# Reading a Nanobody Interface One Mutation at a Time

The target is the CDC48 N-terminal subdomain domain-containing protein from Thermoprotei.

Target sequence: MYVVSEKAAEEGKKRDIKALVAVIPPATQLRKREGPKVKERRIRVRLKPDIKEGELHISPSLAQELSIKEVAELSVPGKKKMRFKAVLDDKVPVNEVWVSEEVMKERGVADNTLATVRGA

Starting binder, a nanobody numbered sequentially along the chain shown: EVQLVESGGGLVQPGGSLRLSCAASGGTYSLREAGWFRQAPGKEREFVAAINSYFDETAYADSVKGRFTISADNSKNTAYLQMNSLKPEDTAVYYCAKLLFGEVADWGQGTLVTVSS

Predicted starting complex, target first:
Amino acid sequence: MYVVSEKAAEEGKKRDIKALVAVIPPATQLRKREGPKVKERRIRVRLKPDIKEGELHISPSLAQELSIKEVAELSVPGKKKMRFKAVLDDKVPVNEVWVSEEVMKERGVADNTLATVRGA
Amino acid sequence: EVQLVESGGGLVQPGGSLRLSCAASGGTYSLREAGWFRQAPGKEREFVAAINSYFDETAYADSVKGRFTISADNSKNTAYLQMNSLKPEDTAVYYCAKLLFGEVADWGQGTLVTVSS
Repeated sequence: MYVVSEKAAEEGKKRDIKALVAVIPPATQLRKREGPKVKERRIRVRLKPDIKEGELHISPSLAQELSIKEVAELSVPGKKKMRFKAVLDDKVPVNEVWVSEEVMKERGVADNTLATVRGA
Repeated sequence: EVQLVESGGGLVQPGGSLRLSCAASGGTYSLREAGWFRQAPGKEREFVAAINSYFDETAYADSVKGRFTISADNSKNTAYLQMNSLKPEDTAVYYCAKLLFGEVADWGQGTLVTVSS
């Protein structure tokens, strides 16, 4: 399914778990992507306090353009790809996606970071 | 900070069952993505099970498949591990973990499970 990666959770605690792999869940691995048919867009990632940790809010028009229905992948330079449940939200500007402030700051993603979004 | 509280550990005979609970108290964390790990004496901590309720996905270590079931009650922000057909080799301290994108973000304190006649 999906696999747990090691992460020393907090500052000050020096403990390491090496059994983790960022392995794709079986369903994800079975999904073959057609290379050039997957549309993607470079956009700004905005951090919002009201967004749930597993959700990515996206304008309906951008979601339609990118054929995003239920799952969005966000690629931030230097980070592993992040998989979100897509939520269509009329308040989101077309050049942005909105994600959880607390969670993304913990992941080292700054507000207004340039990233790539695509359907999954 | 870390505010995960495990409960349900104890002594049980081989073949028995036990249900572990993990609650996030006072937390800003959702347990929609959560996992269980365990550490037997003298061994490294190992993965047991994980759930991602956003996508209705679960994962299990091979050693527990078919015997253990992870679940979550999102209205109570609680994750569970139902352990059936327990064996002496399941003896360990079991840790709840909050997961973010497949990585451990926070650990609980652990609850001891002893399977012994």

Every structure and every effect on binding described here was computed by a prediction model; none was measured in a laboratory.

## Trial 1: Val104 to Trp

Val104 sat in CDR3 of the binder, the third of its variable loops. The mutation replaced this small, branched aliphatic residue with the largest aromatic one. The model could not place the parent, here the starting design, reliably on the target, so no contacts could be assigned to Val104.

Now, when it came to Val104 to Trp, predicted binding to the target got worse. The tryptophan variant had no trustworthy placement either, so the contacts could not explain the result. Bulk at this position may have been hard to accommodate. The parent kept Val104.

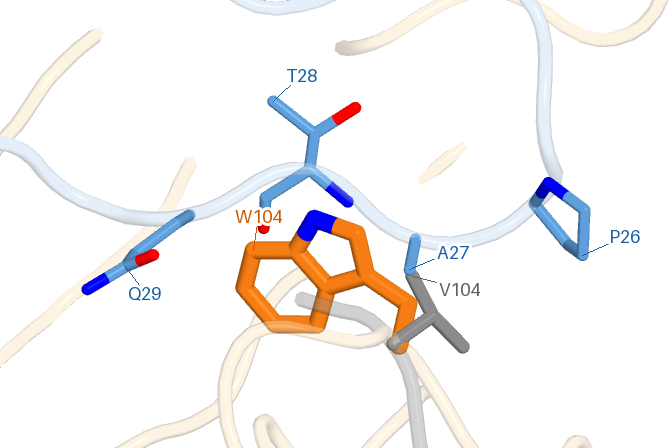
Val104 to Trp, with the old binder laid onto the new pose: the old side chain is gray, the new one orange, and the target's Pro26, Ala27, Thr28 and Gln29 are blue. The close-ups each come from a single predicted structure, whose polar contacts are dashed; a bond that most other predictions lack is treated as absent in the text.

## Trial 2: Glu33 to Leu

Glu33 lay in CDR1, the first variable loop. The mutation exchanged a negatively charged side chain for a greasy one of moderate size. What Glu33 touched was still unknown, because the parent was unchanged and its placement remained uncertain.

Glu33 to Leu made predicted binding weaker. The variant gave no dependable view of the interface, so only a cautious inference was possible: leucine cannot form the hydrogen bonds or salt bridges open to glutamate. Glu33 stayed.

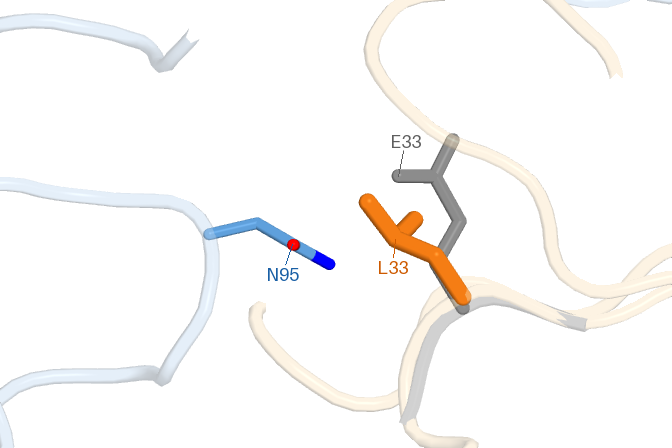
Glu33 to Leu, with the old binder laid onto the new pose and the target's Asn95 drawn.

## Trial 3: Lys98 to Arg

Lys98 was in CDR3. This mutation kept the positive charge but changed the group carrying it, from lysine's single amine to arginine's broader, flat guanidinium. The parent still offered no reliable contacts for Lys98.

With Lys98 to Arg made, binding to the target was predicted likely to be better. A readable interface now appeared, in which Arg98 formed a salt bridge with the target's Glu106. Opposite charges suit each other here, and arginine may hold the acid more securely than lysine did, though the old contact could not be seen for comparison. Arg98 was carried forward into the new parent.

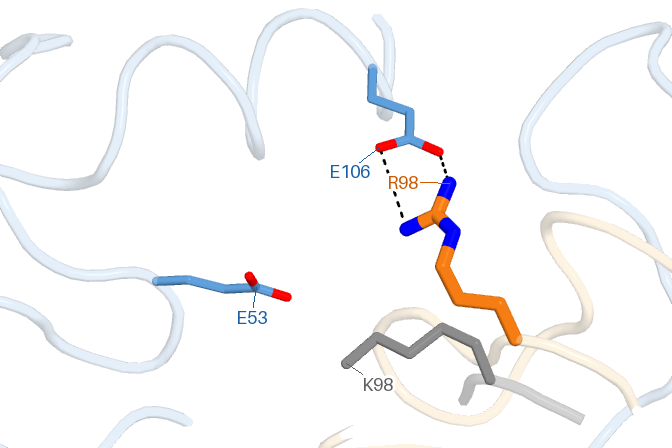
Lys98 to Arg, with the target's Glu53 and Glu106 drawn.

## Trial 4: Tyr54 to Phe

Tyr54 sat in CDR2, the second variable loop, where it rested against the target's Glu53 and Gly54. Changing it to phenylalanine removed the ring's hydroxyl group and left the aromatic ring.

Once Tyr54 to Phe was introduced, the predicted interaction between this binder and the target strengthened by a large margin. Phe54 covered the same two target residues. Elsewhere, the binder's Tyr29 now met Glu106 and its Phe101 met Met104, while a backbone hydrogen bond between the binder's Val104 and the target's Lys7 disappeared. Losing a polar group that had no visible partner may have helped, but these modest changes do not fully explain so large a gain. Phe54 joined Arg98 in the parent.

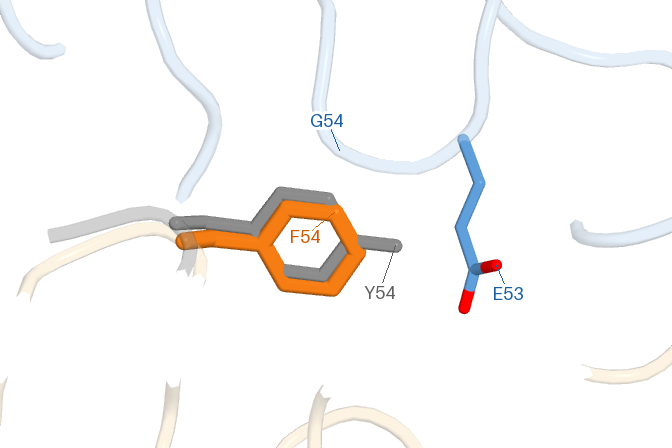
Tyr54 to Phe, with the target's Glu53 and Gly54 drawn.

## Trial 5: Leu100 to Asn

Leu100, in CDR3, lay against the target's Glu106 and Arg107. The mutation put a polar amide in place of its aliphatic side chain.

When it came to Leu100 to Asn, predicted binding to the target got far worse. This happened even though Asn100 gained hydrogen bonds to Glu106 and to the backbone of Val103, and still touched Arg107. The binder's Glu103 lost its contact with the target's Lys80. The new hydrogen bonds apparently did not repay the loss of leucine's nonpolar surface. The parent kept Leu100.

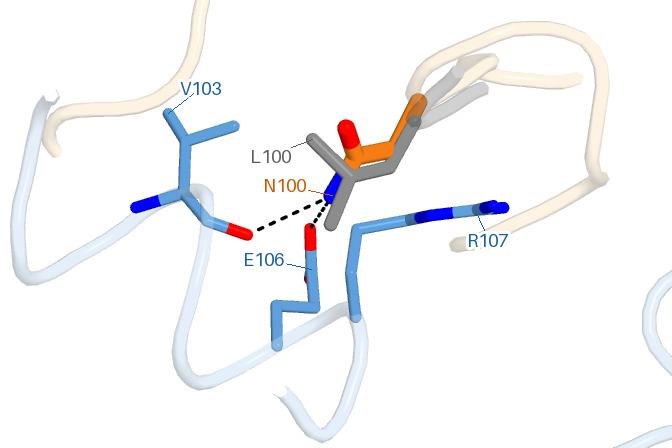
Leu100 to Asn, with the target's Val103, Glu106 and Arg107 drawn.

## Trial 6: Phe55 to Tyr

Phe55, in CDR2, covered a strand surface of the target made of Val71, Arg83, Phe84 and Lys85. The mutation to tyrosine kept the aromatic ring and added a hydroxyl group.

Phe55 to Tyr made predicted binding much weaker, and the model lost its reliable placement of the binder. No new contacts could therefore be read. The likeliest reason is that the added polar group sat poorly in a contact that phenylalanine had filled with nonpolar surface. Phe55 remained.

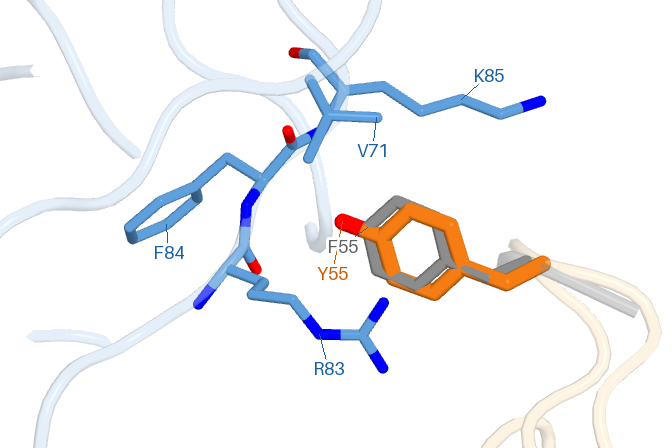
Phe55 to Tyr, with the variant laid onto the earlier design's pose and the target's Val71, Arg83, Phe84 and Lys85 drawn.

## Trial 7: Glu33 to Pro

The role of Glu33 was now visible: this CDR1 residue made a hydrogen bond to the target's Tyr2 and lay against it. Proline would remove the acidic side chain and restrict the loop's backbone.

With Glu33 to Pro made, binding to the target was predicted likely to be far poorer. No dependable pose remained to show what replaced the old contacts. Proline's side chain cannot hydrogen-bond to Tyr2, a limitation it shares with the leucine tried earlier, and its rigidity may have added to the damage. Glu33 was retained.

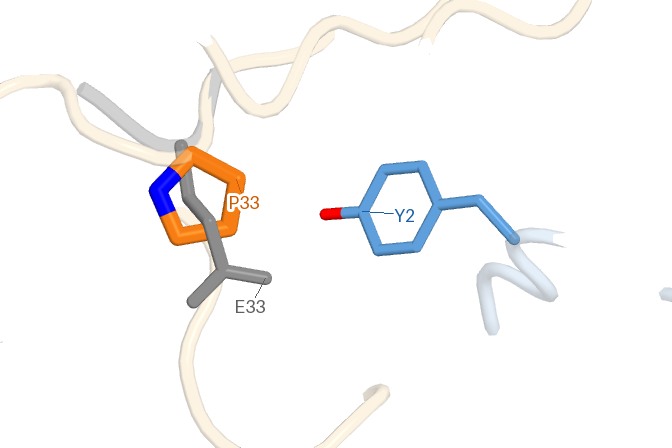
Glu33 to Pro, with the variant laid onto the earlier design's pose and the target's Tyr2 drawn.

## Trial 8: Phe54 to Pro

Phe54, already carried in the parent's CDR2, rested on the target's Glu53 and Gly54. This mutation replaced its flat aromatic ring with proline's small, rigid one.

Once Phe54 to Pro was introduced, the predicted interaction between this binder and the target weakened severely. The placement became unreliable, leaving no new contacts to interpret. Proline offers much less surface than phenylalanine and constrains the loop; either effect, or both, could account for the result. Phe54 stayed.

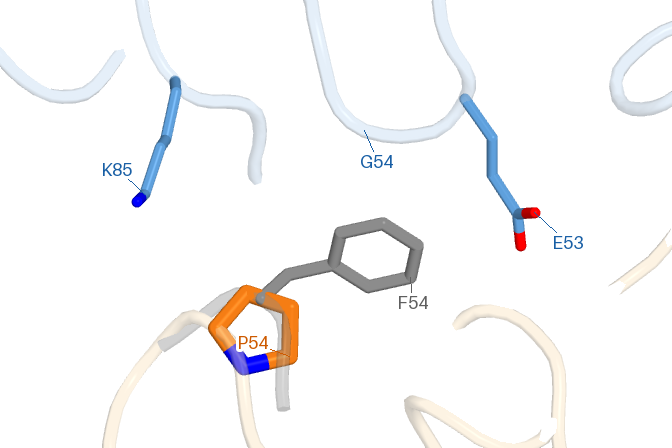
Phe54 to Pro, with the target's Glu53, Gly54 and Lys85 drawn.

## Trial 9: Tyr29 to Leu

Tyr29, in CDR1, lay against the target's Glu106. Leucine would be smaller, with neither an aromatic ring nor a hydroxyl group.

When it came to Tyr29 to Leu, predicted binding to the target got better. Leu29 now touched Glu53, Glu102 and Val103 instead of Glu106. Its neighbors joined in: Thr28 met Glu102, and the backbone of Ser30 hydrogen-bonded to Glu53. The contact between the binder's Phe101 and the target's Met104 was lost. A compact nonpolar side chain probably let CDR1 settle more closely here. Leu29 entered the parent alongside Arg98 and Phe54.

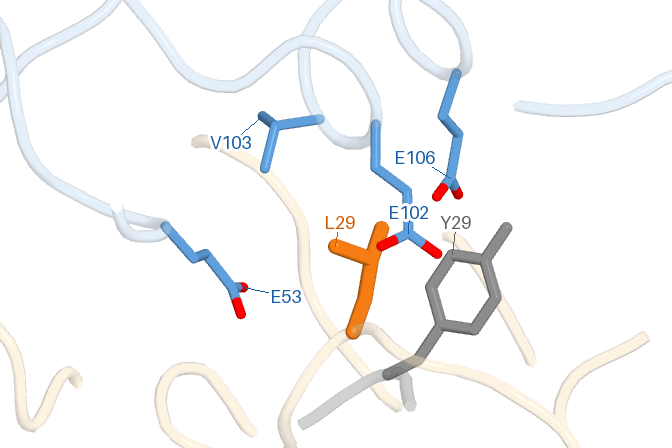
Tyr29 to Leu, with the target's Glu53, Glu102, Val103 and Glu106 drawn.

## Trial 10: Phe55 to Val

Phe55 still covered Val71, Arg83, Phe84 and Lys85 on the target. The mutation to valine kept the position nonpolar but greatly reduced its size.

Phe55 to Val made predicted binding essentially no different. Val55 kept its contacts with Val71 and Phe84 but no longer reached Arg83 or Lys85. Elsewhere, Leu100 gained contact with Arg107 and Phe101 with Met104, while Thr28 lost Glu102. Nonpolar character may matter more than size here, since valine was tolerated and tyrosine was not. The parent kept Phe55.

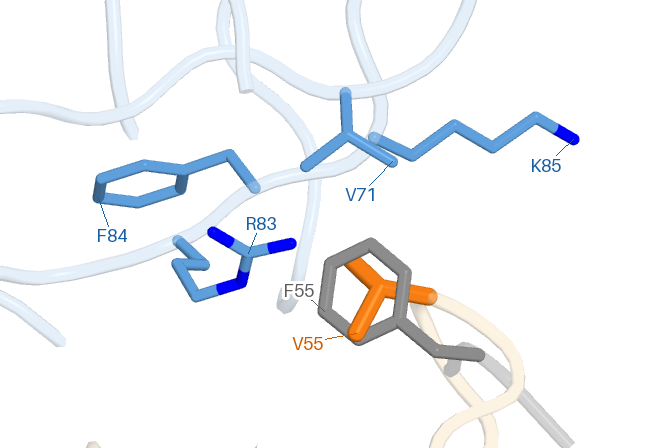
Phe55 to Val, with the target's Val71, Arg83, Phe84 and Lys85 drawn.

## Trial 11: Asn52 to Asp

Asn52, in CDR2, lay against the target's Tyr2. Aspartate is nearly the same size and shape, but carries a negative charge where asparagine is neutral.

With Asn52 to Asp made, binding to the target was predicted likely to be far poorer. Asp52 still touched Tyr2, yet the whole pose shifted. Phe54 exchanged Glu53 for Lys85, and Val104 lost both its backbone hydrogen bond with Ser5 and its contact with Glu6. The added charge is the plausible culprit, although the contacts revealed no direct clash. Asn52 was kept.

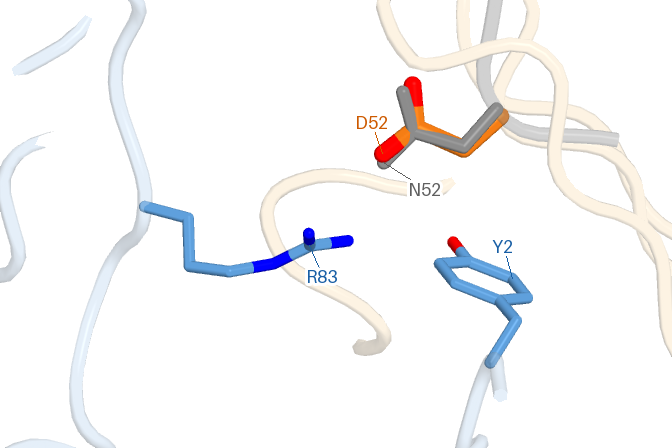
Asn52 to Asp, with the target's Tyr2 and Arg83 drawn.

## Trial 12: Glu57 to Met

Glu57, in CDR2, touched the target's Tyr2 and formed a salt bridge with Arg83. Methionine would supply a long, flexible side chain without charge.

Once Glu57 to Met was introduced, the predicted interaction between this binder and the target weakened. Met57 stayed against Tyr2 and added a contact with Met1, but the salt bridge was gone. Extra nonpolar contact seemingly could not make up for the lost charge pairing. Glu57 remained in the parent.

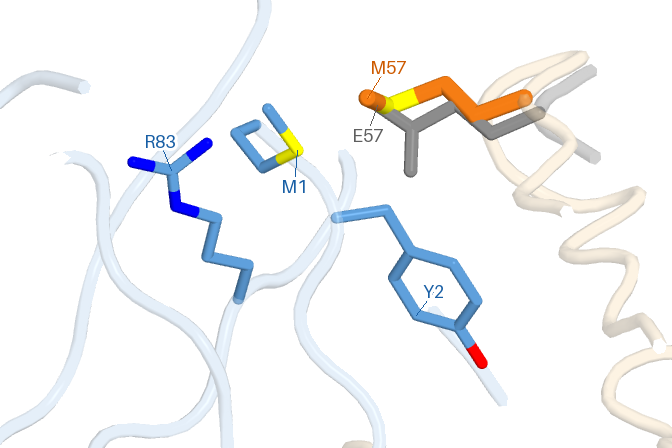
Glu57 to Met, with the target's Met1, Tyr2 and Arg83 drawn.

## Trial 13: Phe101 to Met

Phe101, in CDR3, touched Met82, Phe84, Val103 and Arg107 on the target. The mutation exchanged its broad aromatic ring for a narrower, flexible chain.

When it came to Phe101 to Met, predicted binding to the target got far worse. Met101 held on to Met82, Phe84 and Arg107 but lost Val103. Leu100 gained Arg107, while Thr28 lost Glu102 and Leu29 lost Val103. Methionine is also nonpolar, so the loss probably reflects the missing ring and its broad surface. Phe101 stayed.

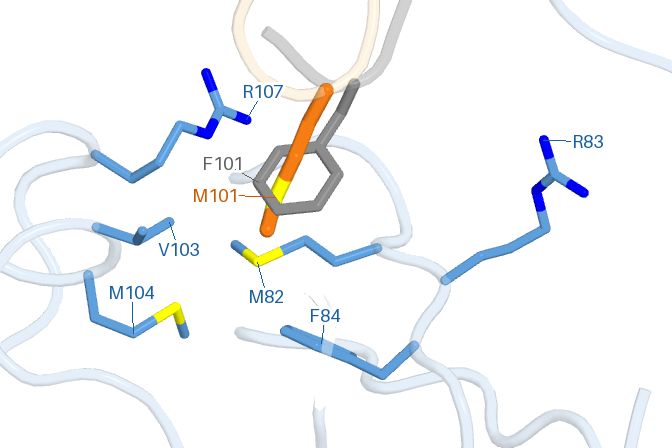
Phe101 to Met, with the target's Met82, Arg83, Phe84, Val103, Met104 and Arg107 drawn.

## Trial 14: Phe54 to Tyr

Phe54 rested on the target's Glu53 and Gly54, and its backbone hydrogen-bonded to Lys85. This mutation restored the original tyrosine, now in a parent that also carried Leu29.

Phe54 to Tyr made predicted binding much weaker. Tyr54 kept both packing contacts and gained a hydrogen bond to Glu53, but the backbone bond to Lys85 vanished. In CDR1, Thr28 lost Glu102, Leu29 lost Val103, and Ser30 lost its backbone bond to Glu53. The polar hydroxyl may have favored a local bond at the expense of the surrounding fit. Phe54 was retained.

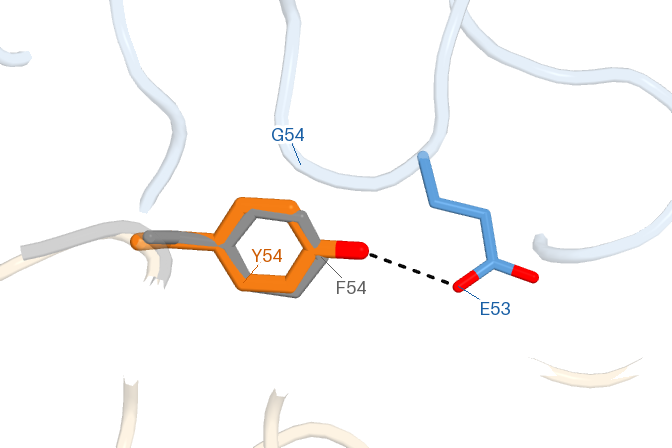
Phe54 to Tyr, with the target's Glu53 and Gly54 drawn.

## Trial 15: Leu29 to Glu

Leu29, in CDR1, touched the target's Glu53, Glu102 and Val103. Glutamate would place a negative charge beside this acidic surface.

With Leu29 to Glu made, binding to the target was predicted likely to be poorer. Glu29 ended up near Glu102 and Glu106, all of the same charge, and the pose shifted. Thr28 and Ser30 lost their contacts with Glu102 and Glu53, and Gly102 lost its backbone hydrogen bond with Ser5; Phe101 gained Met104. Repulsion between like charges is the simplest explanation. Leu29 stayed.

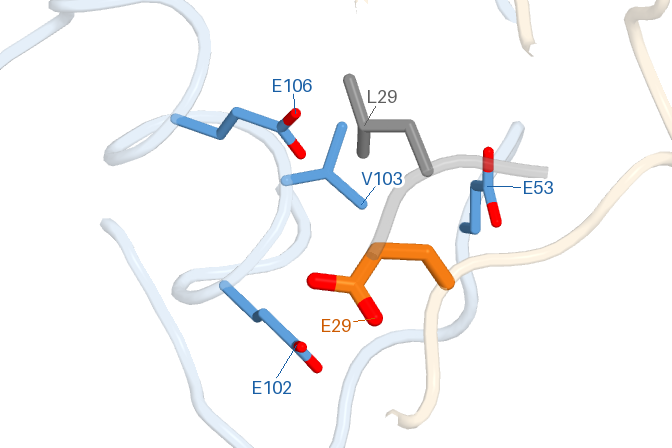
Leu29 to Glu, with the target's Glu53, Glu102, Val103 and Glu106 drawn.

## Trial 16: Thr28 to Lys

Thr28, in CDR1, both touched the target's Glu102 and hydrogen-bonded to it. Lysine would bring a longer side chain and a positive charge.

Once Thr28 to Lys was introduced, the predicted interaction between this binder and the target persisted almost unaltered. Lys28 formed a salt bridge with Glu102 in place of the hydrogen bond, while the framework residue Trp107 lost contact with Glu6. The new charge pairing may simply have replaced what threonine already provided. The parent kept Thr28.

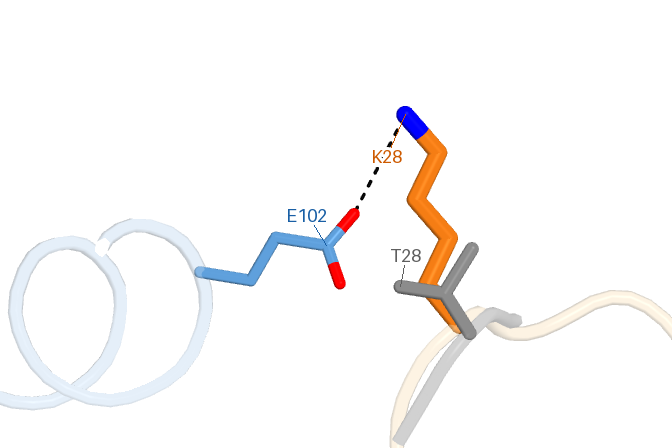
Thr28 to Lys, with the target's Glu102 drawn.

## The final design

The overall best design was the parent carrying Lys98 to Arg, Tyr54 to Phe and Tyr29 to Leu. Its predicted binding was far better than that of the starting design.

Final binder sequence: EVQLVESGGGLVQPGGSLRLSCAASGGTLSLREAGWFRQAPGKEREFVAAINSFFDETAYADSVKGRFTISADNSKNTAYLQMNSLKPEDTAVYYCARLLFGEVADWGQGTLVTVSS

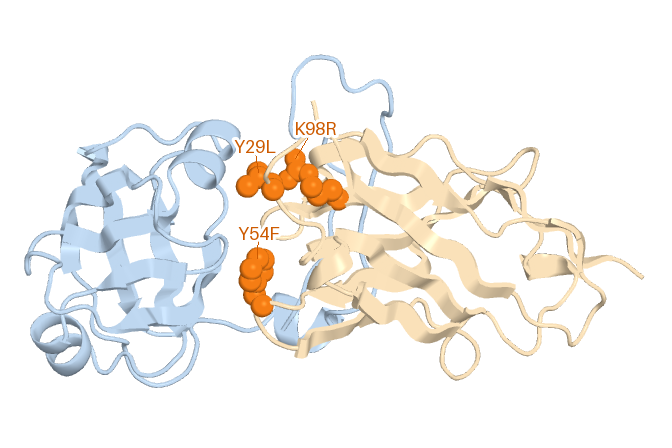
The whole final complex, with the target pale blue, the binder pale orange, and the side chains that differ from the start shown as orange spheres.

## What this target wants from a binder

The predictions favored a binder that matched nonpolar surface and charge separately. In CDR2, position 54 wanted phenylalanine: tyrosine and proline both fared far worse. Position 55 wanted a nonpolar side chain against the target's Val71 and Phe84; phenylalanine and valine were comparable, while tyrosine was poor. In CDR3, Leu100 and Phe101 supplied nonpolar surface that asparagine and methionine, respectively, did not replace.

Around the target's Tyr2, the predictions favored Glu33 for its hydrogen bond, neutral Asn52 over aspartate, and Glu57, which also paired with Arg83. Near the acidic residues Glu53, Glu102 and Glu106, they favored Arg98 and a compact nonpolar Leu29. Position 28 accepted either threonine or lysine.

The changes to avoid were added negative charge at positions 29 and 52, proline at 33 and 54, and loss of the acid at 33 or 57. Tryptophan at 104 also looked unfavorable, though its cause remained unclear. A new hydrogen bond was no guarantee of improvement: the predictions favored keeping the surrounding contacts intact.